# Substitutions in an antibody Fv against a bacterial protein

The target was a bacterial protein annotated as a large polyvalent protein associated domain-containing protein. The site comprised one face of a helix, the strands beside it and nearby loops, a surface mixing acidic and aromatic side chains.

Target sequence: MWHELKISKVEKIEKCVAEYQIWMHTVLPYGKLKIKIYEDQDKTYTGITDVRVRRKFDGEFEGGVGYGKSIEEALEDTIGWFLQVVDMDYPIADYPDGLTENDIEYVGYSDF

Starting Fv: VH: EVQLLESGGDLIQPGGSLRLSCAASGVTSIFPRASWVRQAPGKGLEWVSIIFASSSTDYADSVKGRFTISRDNSKNTLYLQMHSLRAEDTAVYYCARPGSHLPLDVWGKGTTVTVSS VL: DIVMTQSPSFLSASVGDRVTITCRASQGIFNELAWYQQKPGKAPKLLIQAASKLLSGVPSRFSGSGSGTEFTLTISSLQPEDFATYYCQQTLNMPLTFGQGTKVEIK

The predicted pose of the binder on its target:
């Protein structure tokens, strides 16, 4: 079972166990967010978004990362954290039409 | 900017119960994640509990079964319900926000709980 | 539980000194390590996440390094405002345990 593999020079093994398309057209300029869920060797689940949002204070991009004891928990946590990242710099009162394409970047294929 | 403010700390006898509150301001939506950390007088930091956006929770073994973390999204408030308090629960209690990789990037000012006969 | 052990527990130094604080994990935690600064009567402040990633607004004299089980916080030239207690925390597994702290004081 891969959960117990220990191989010299291999620091970590993760398995992609789910991928979701999340529709939020009032938030994102193209309406769609992808989330991949990874299981680690300790059976902990991590979610990662394909979209990063530009932070106002330094211009750097930050994506959603979520955690859970199941796929569903990690998915909910990833979406919740992503929306918090958006809300910090792009609150609906100031951005009633959501983010523009200049406010986001997509994670590169090798990083997603 | 997110600001956190704890309240509800008090002097209480062993075996007693107490509920701590943490108000968040500077956000339109509340904590997707939140954590409690405590610090006994003259001692280091001890992680107490976490709640995730899924409402899944986790606790330090020293408080498991006695403390309950919860939140009320409509009031933008986090709670720590404490029961069966012991002298070793005496501490300043901080609420804090876990960041992307779980480090605590925003902290409240702390509220003091003293458990003494 | 993953036990985090800091050394030294106490450090006396002068302004301008290079200060090194070590944190050791009881098992491998990859780079899932944070560093905090706490001044008396104040809440802790996050300095470094992911072992080496400095938070915005943290002076560049602070740096973090390490992976696996051995981690180091370095202050390249100690300033008066850096006299504080420093904590490491592992962020890999619950419970999210802290080291016991390192108090940095004026020599």
């Amino acid at each position: 079972m891969w959960h117990e593999l220990k191989i010299s020079k291999v620091e970590k093994i993760e398995k992609c166990v789910a991928e979701y398309q999340i529709w939020m057209h009032t938030v994102l300029p193209y309406g769609k967010l992808k989330i991949k869920i990874y299981e680690d060797q300790d059976k902990t689940y991590t979610g990662i978004t394909d979209v990063r949002v530009r932070r106002k204070f330094d211009g750097e991009f930050e994506g959603g990362v979520g955690y859970g004891k199941s796929i569903e928990e990690a998915l909910e946590d990833t979406i919740g954290w992503f929306l918090q990242v958006v809300d910090m710099d792009y609150p609906i009162a100031d951005y009633p039409d959501g983010l523009t394409e200049n406010d986001i970047e997509y994670v590169g294929y090798s990083d997603f | 900017e997110v600001q956190l403010l704890e309240s509800g700390g008090d002097l209480i006898q062993p075996g007693g119960s107490l509920r701590l509150s943490c108000a968040a301001s500077g956000v339109t939506s509340i904590f997707p994640r939140a954590s409690w950390v405590r610090q006994a007088p003259g001692k280091g930091l001890e992680w107490v509990s976490i709640i995730f956006a899924s409402s899944s929770t986790d606790y330090a073994d020293s408080v498991k079964g006695r403390f309950t973390i919860s939140r009320d999204n409509s009031k933008n408030t986090l709670y720590l319900q404490m029961h069966s308090l012991r002298a070793e629960d005496t501490a300043v209690y901080y609420c804090a926000r876990p960041g992307s990789h779980l480090p605590l990037d925003v902290w409240g000012k702390g509220t003091t709980v003293t458990v003494s006969s | 539980d993953i036990v985090m052990t800091q050394s030294p527990s106490f450090l006396s130094a002068s302004v301008g000194d290079r200060v090194t604080i070590t944190c050791r994990a009881s098992q491998g935690i990859f780079n899932e390590l944070a560093w905090y600064q706490q001044k008396p009567g104040k809440a802790p402040k996050l300095l470094i996440q992911a072992a080496s990633k400095l938070l915005s607004g943290v002076p560049s004299r602070f740096s973090g390094s390490g992976s696996g089980t051995e981690f180091t916080l370095t202050i390249s030239s100690l300033q008066p405002e850096d006299f504080a207690t420093y904590y490491c925390q592992q962020t890999l597994n619950m419970p999210l345990t802290f080291g016991q702290g390192t108090k940095v004081e004026i020599k």

All structures and effects described here were computed, not measured in experiments. Numbering is sequential along each chain. Antibody residues are labelled heavy or light, and unlabelled residues belong to the target.

At the start, heavy CDR-H1 and CDR-H2 lay along the helix, CDR-H3 reached Y67 and W81, and the light chain met peripheral loops. Each mutant was built from, and compared with, the best design so far, called the working design.

## Heavy P98Y and L102V

The modelled interface deteriorated sharply with heavy P98Y and L102V, both in CDR-H3. Heavy P98 had grazed W81, and heavy L102 had rested against Y67. The mutant could not be placed reliably, so its contacts were unknown, but losing proline may have reshaped the loop.

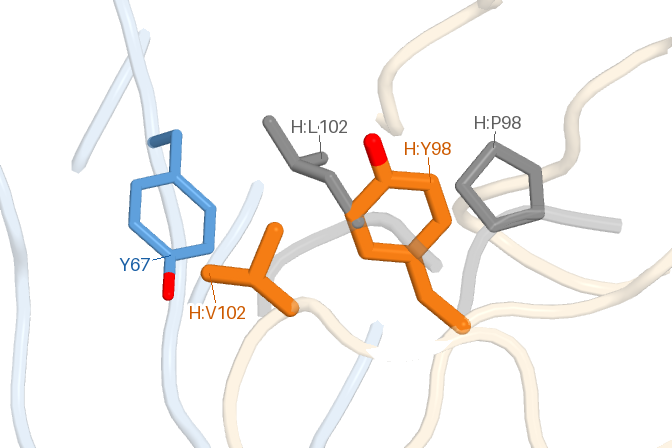
Heavy P98Y and L102V are shown near Y67, with old side chains gray, new ones orange and target residues blue. Throughout, dashed lines are the polar contacts of just the one model drawn; the text counts only contacts that most of the models share.

## Heavy F52Y and R97S

Heavy F52Y with R97S also caused a large deterioration. Heavy F52, in CDR-H2, had lain against Y67 and D77, and heavy R97, in CDR-H3, against W81. Without a dependable pose, the added hydroxyl and the shortened side chain were both suspects.

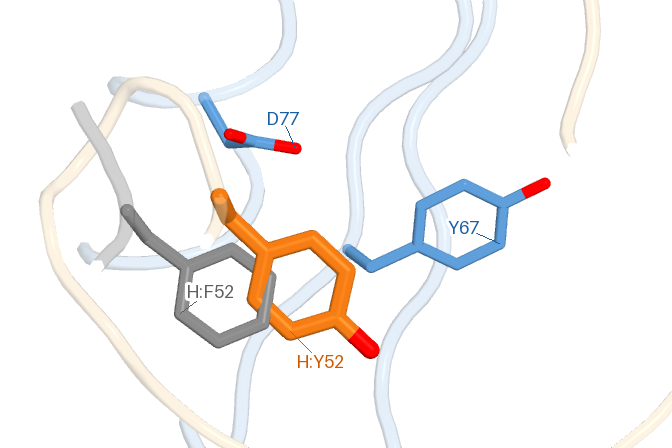
Heavy F52Y is shown with Y67 and D77.

## Heavy F31G and P32S, light L92K

With heavy F31G, heavy P32S and light L92K, the modelled interface improved. In CDR-L3, light L92 had made no stable contact, whereas lysine formed salt bridges with D40 and D42, a natural match for that acidic patch. Light E32 also paired with K12.

In CDR-H1, heavy G31 brushed Q84 where phenylalanine had made no lasting contact, and heavy S32 met G80 and W81 where proline had met W81 and Q84. The credit could not be divided, and all three substitutions entered the working design.

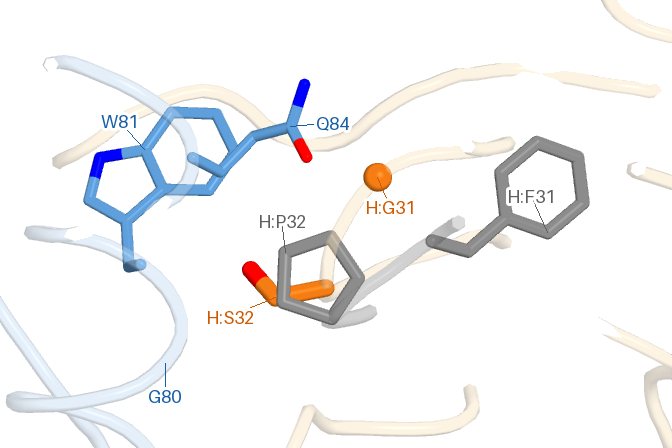
Heavy P32S and F31G are shown with G80, W81 and Q84.

## Heavy V27L, S100M and L102W

Combining heavy V27L, S100M and L102W made the modelled interface much worse and left no credible pose. Heavy V27 had only skimmed the helix, but heavy S100 had hydrogen-bonded to E62 and W81. Methionine lacks its hydroxyl, and tryptophan may have crowded Y67.

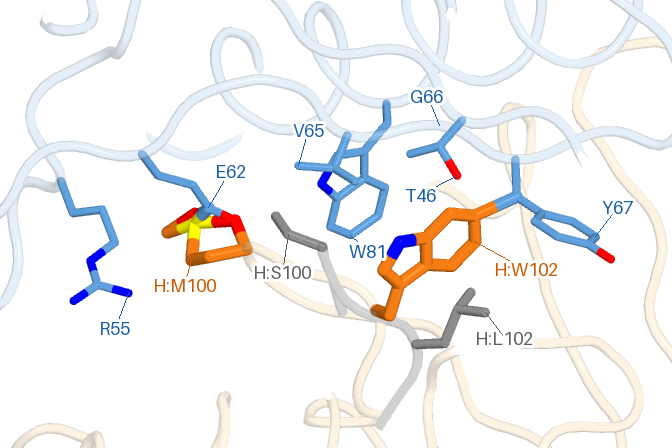
Heavy S100M and L102W are shown with target residues including E62, V65, Y67 and W81.

## Heavy R33S and S56F

A severe deterioration followed heavy R33S and S56F, again with an uncertain pose. Heavy R33 had formed a salt bridge with D77, hydrogen-bonded to the V65 backbone and lain against Y67 and W81. Serine could hardly span those partners, nor could phenylalanine reproduce the hydrogen bond from heavy S56 to E73.

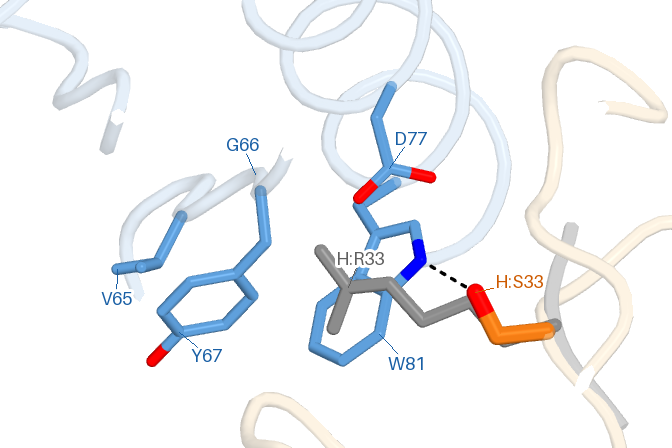
Heavy R33S is shown with V65, G66, Y67, D77 and W81.

## Heavy A53I and H101E

Heavy A53I and H101E improved the modelled interface. Isoleucine kept alanine's backbone hydrogen bond to D77 and its contacts with D77 and G80, while extending to W81. Since G80 has no side chain, the helix plausibly had room for a larger hydrophobic group there.

Heavy S32 traded its W81 contact for a hydrogen bond to Q84. Heavy E101, like the histidine before it, stayed marginal, and its contribution was unclear. Both substitutions were kept.

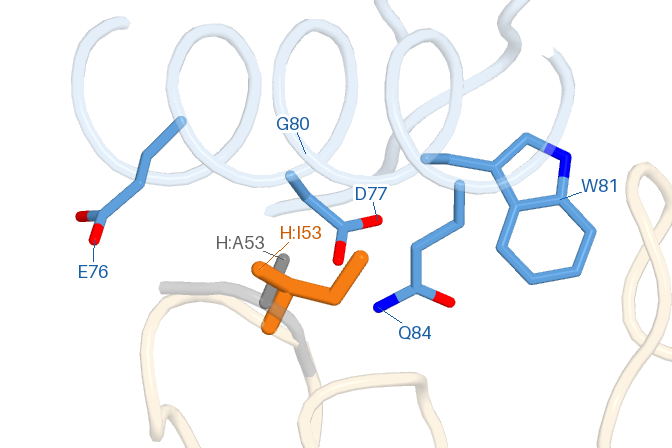
Heavy A53I is shown with E76, D77, G80, W81 and Q84.

## Heavy R97K, light F30W and S56D

The modelled interface deteriorated with heavy R97K, light F30W and light S56D. Lysine lost arginine's contact with W81, while light W30 met E11 and K12 as phenylalanine had. Light D56 leaned on F57 but brought a negative charge close to D58. Heavy S100 also lost hydrogen bonds to Y67 and W81, and the light E32 bridge to K12 disappeared.

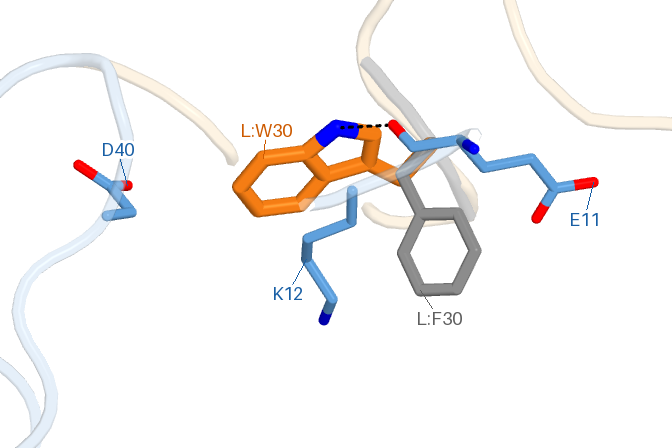
Light F30W is shown with E11, K12 and D40.

## Heavy F52W, S54Q and R97V

Heavy F52W, S54Q and R97V set the modelled interface back substantially. Tryptophan retained Y67 but left D77, glutamine retained E76 but left E73, and valine no longer reached W81. Hydrogen bonds from CDR-H2 to D77, E73 and K69 vanished, suggesting that the larger side chains displaced this loop.

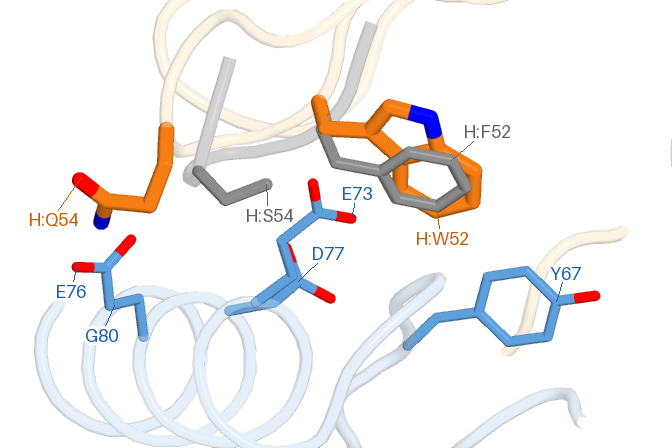
Heavy S54Q and F52W are shown with Y67, E73, E76, D77 and G80.

## Heavy R33D and R97Y

With heavy R33D and R97Y, the modelled interface deteriorated greatly. Both arginines had lain against W81, and no trustworthy pose emerged without them. Aspartate at heavy 33 would probably repel D77, the former salt-bridge partner.

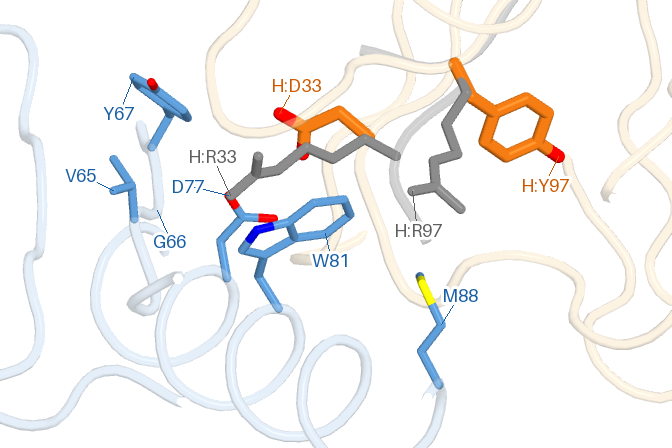
Heavy R33D and R97Y are laid onto the earlier design's pose, with target residues including Y67, D77 and W81.

## Heavy D105G and light N93L

An improvement in the modelled interface came with heavy D105G and light N93L. Light N93 had scarcely reached D42, whereas leucine settled against it, presumably adding shape fit. Neither residue at heavy 105 made steady contact, so any effect there was probably indirect. Nearby, heavy S100 sat closer against E62 but lost its backbone hydrogen bond to Y67. Both substitutions joined the working design.

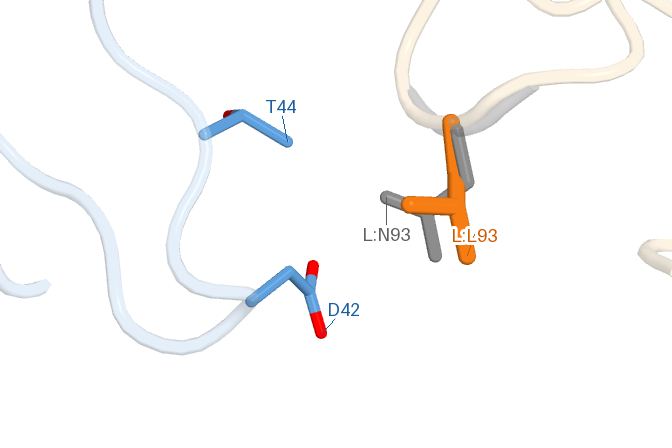
Light N93L is shown with D42 and T44.

## Heavy S100D and light L93M

Heavy S100D with light L93M markedly degraded the modelled interface. Aspartate still lay against E62 and W81, but replaced serine's hydrogen bonds with a likely repulsion from E62. Methionine only grazed D42, and heavy D58 lost a salt bridge to K69.

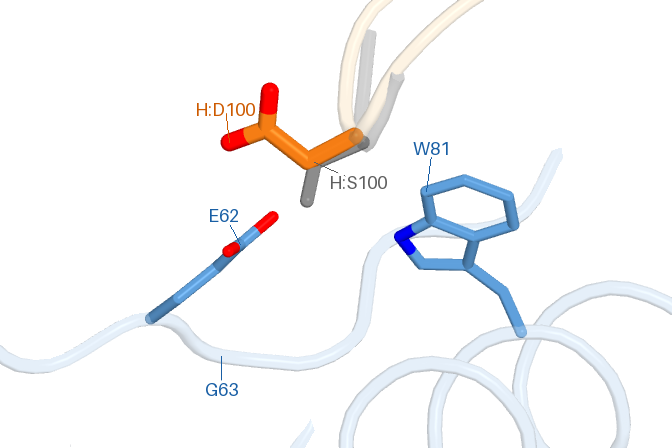
Heavy S100D is shown with E62, G63 and W81.

## Heavy S54N and G99L

The modelled interface fared far worse with heavy S54N and G99L. Asparagine kept E76 but lost E73, as did neighboring heavy S56. Leucine, like glycine, made only glancing contact. CDR-H1 shifted, gaining contact with M88 and W81 and passing the Q84 hydrogen bond from heavy S32 to heavy S29, without offsetting the damage.

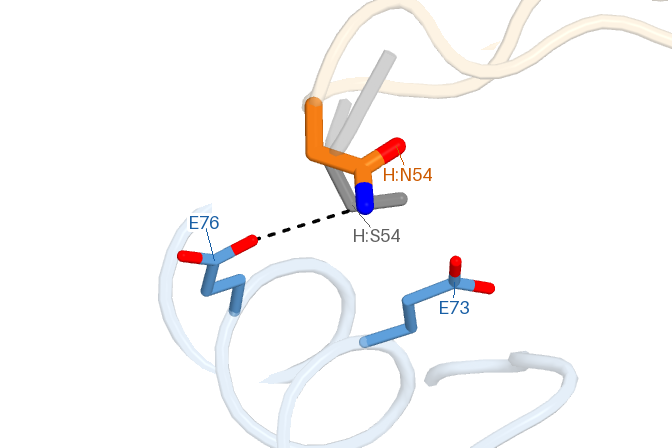
Heavy S54N is shown with E73 and E76.

## Heavy R33K and F52L

Heavy R33K and F52L produced a steep deterioration in the modelled interface. Lysine preserved the D77 salt bridge and W81 contact, but lost Y67 and the V65 backbone, suggesting that arginine's broad guanidinium supplied more than charge. Leucine held Y67 but not D77. Light M94 gained contact with Y67, while light L93 left D42.

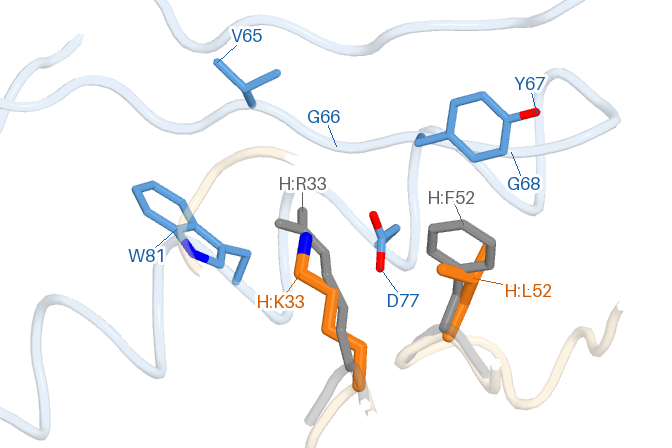
Heavy R33K and F52L are shown with target residues including V65, Y67, D77 and W81.

## Heavy S56N and L102E, light L93F

Together, heavy S56N, heavy L102E and light L93F badly impaired the modelled interface. The replaced residues had contacted E73, Y67 and D42, respectively. The new pose was too uncertain to interpret, although glutamate seemed a poor substitute for leucine against an aromatic ring.

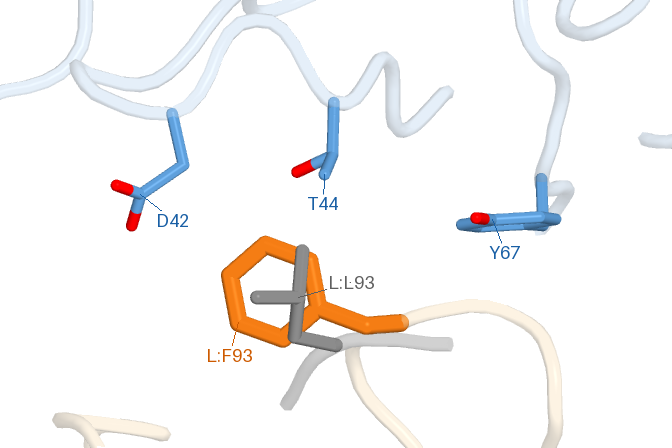
Light L93F is shown with D42, T44 and Y67.

## Heavy P98S and light S56T

Heavy P98S and light S56T made the modelled interface worse. Their own contacts did not explain this: heavy 98 still grazed W81, and light 56 still met F57. However, heavy S100 lost its hydrogen bonds to E62 and W81, so proline may have helped hold CDR-H3 in shape.

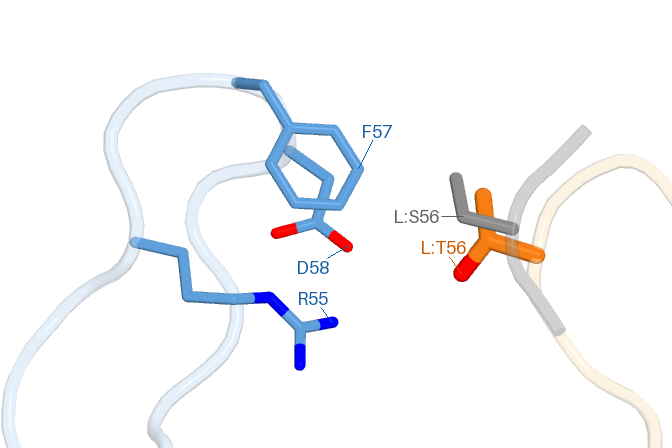
Light S56T is shown with R55, F57 and D58.

## Heavy S54R and light S56K

The modelled interface deteriorated heavily with heavy S54R and light S56K. Arginine gained a salt bridge to E76 but left E73, and the backbone hydrogen bond from heavy I53 to D77 broke. Light K56 only brushed F57 and D58. Complementary charge apparently could not compensate for a poorer fit.

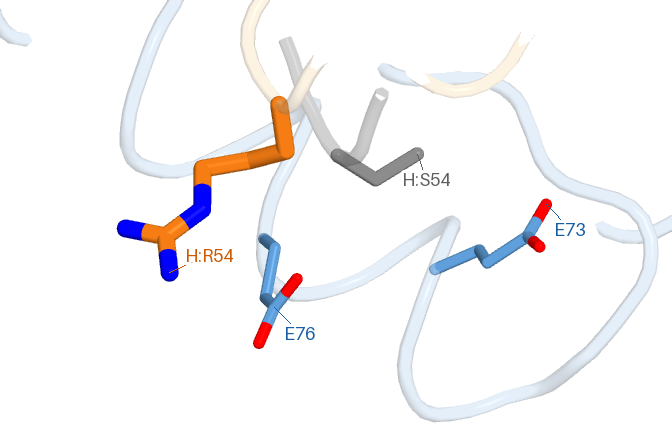
Heavy S54R is shown with E73 and E76.

## Heavy S32N and S54P

Heavy S32N and S54P led to another large deterioration. Asparagine touched Q84 without serine's hydrogen bond, and proline kept only E76. Heavy S56 lost its hydrogen bond to E73 and heavy D58 its bridge to K69, again suggesting a disturbed CDR-H2.

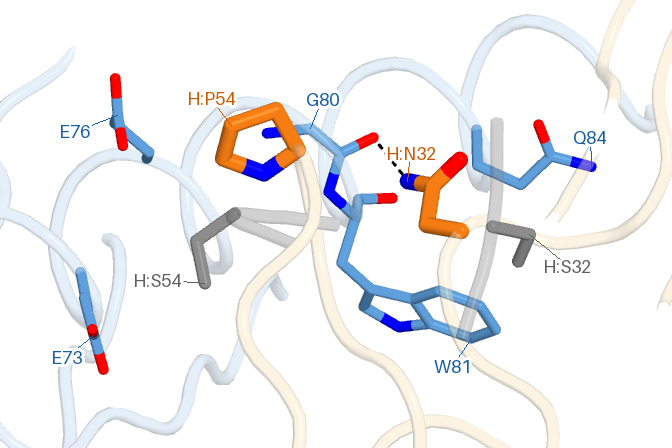
Heavy S32N and S54P are shown with E73, E76, G80, W81 and Q84.

## Heavy I53V and L102K

With heavy I53V and L102K, the modelled interface deteriorated sharply and the pose became unreliable. Valine might have fallen short of W81, which isoleucine had reached, while lysine put a charge where leucine had covered Y67.

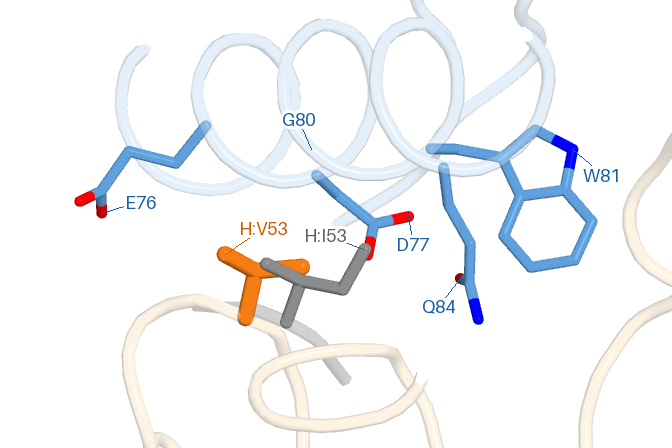
Heavy I53V is shown with E76, D77, G80, W81 and Q84.

## The final design and the target's preferences

The best design carried heavy F31G, P32S, A53I, H101E and D105G, with light L92K and N93L. Its modelled interface was confidently placed and far better than the starting one.

Final Fv: VH: EVQLLESGGDLIQPGGSLRLSCAASGVTSIGSRASWVRQAPGKGLEWVSIIFISSSTDYADSVKGRFTISRDNSKNTLYLQMHSLRAEDTAVYYCARPGSELPLGVWGKGTTVTVSS VL: DIVMTQSPSFLSASVGDRVTITCRASQGIFNELAWYQQKPGKAPKLLIQAASKLLSGVPSRFSGSGSGTEFTLTISSLQPEDFATYYCQQTKLMPLTFGQGTKVEIK

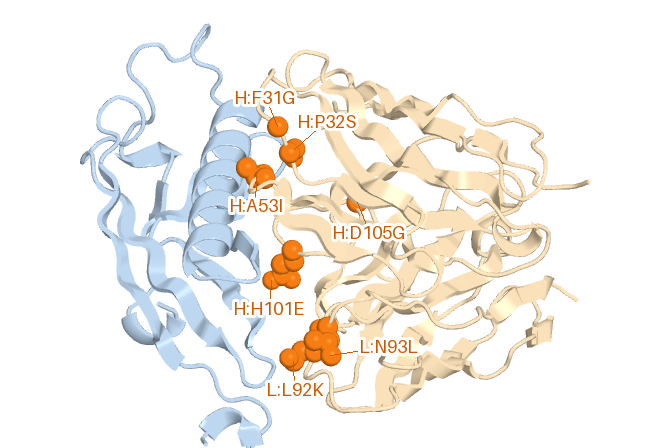
The final complex is shown with the target pale blue, the binder pale orange and side chains differing from the start as orange spheres.

Because substitutions always came in groups, preferences at individual positions remained inferences. The predictions favored a core around Y67, D77 and W81: arginine at heavy 33 for charge, hydrogen bonding and aromatic contact, with phenylalanine at heavy 52, isoleucine at heavy 53 and leucine at heavy 102 for hydrophobic fit.

Around that core, they favored small serines: heavy 32 at Q84, heavy 54 and 56 at E73, and heavy 100 at E62 and W81. The D40 and D42 patch suited lysine at light 92 beside leucine at light 93.

The predictions argued against enlarging those serines, placing acids beside E62, D58 or D77, and replacing heavy R97 or P98. Added positive charge was favored only in a design that also preserved the close fit along the helix.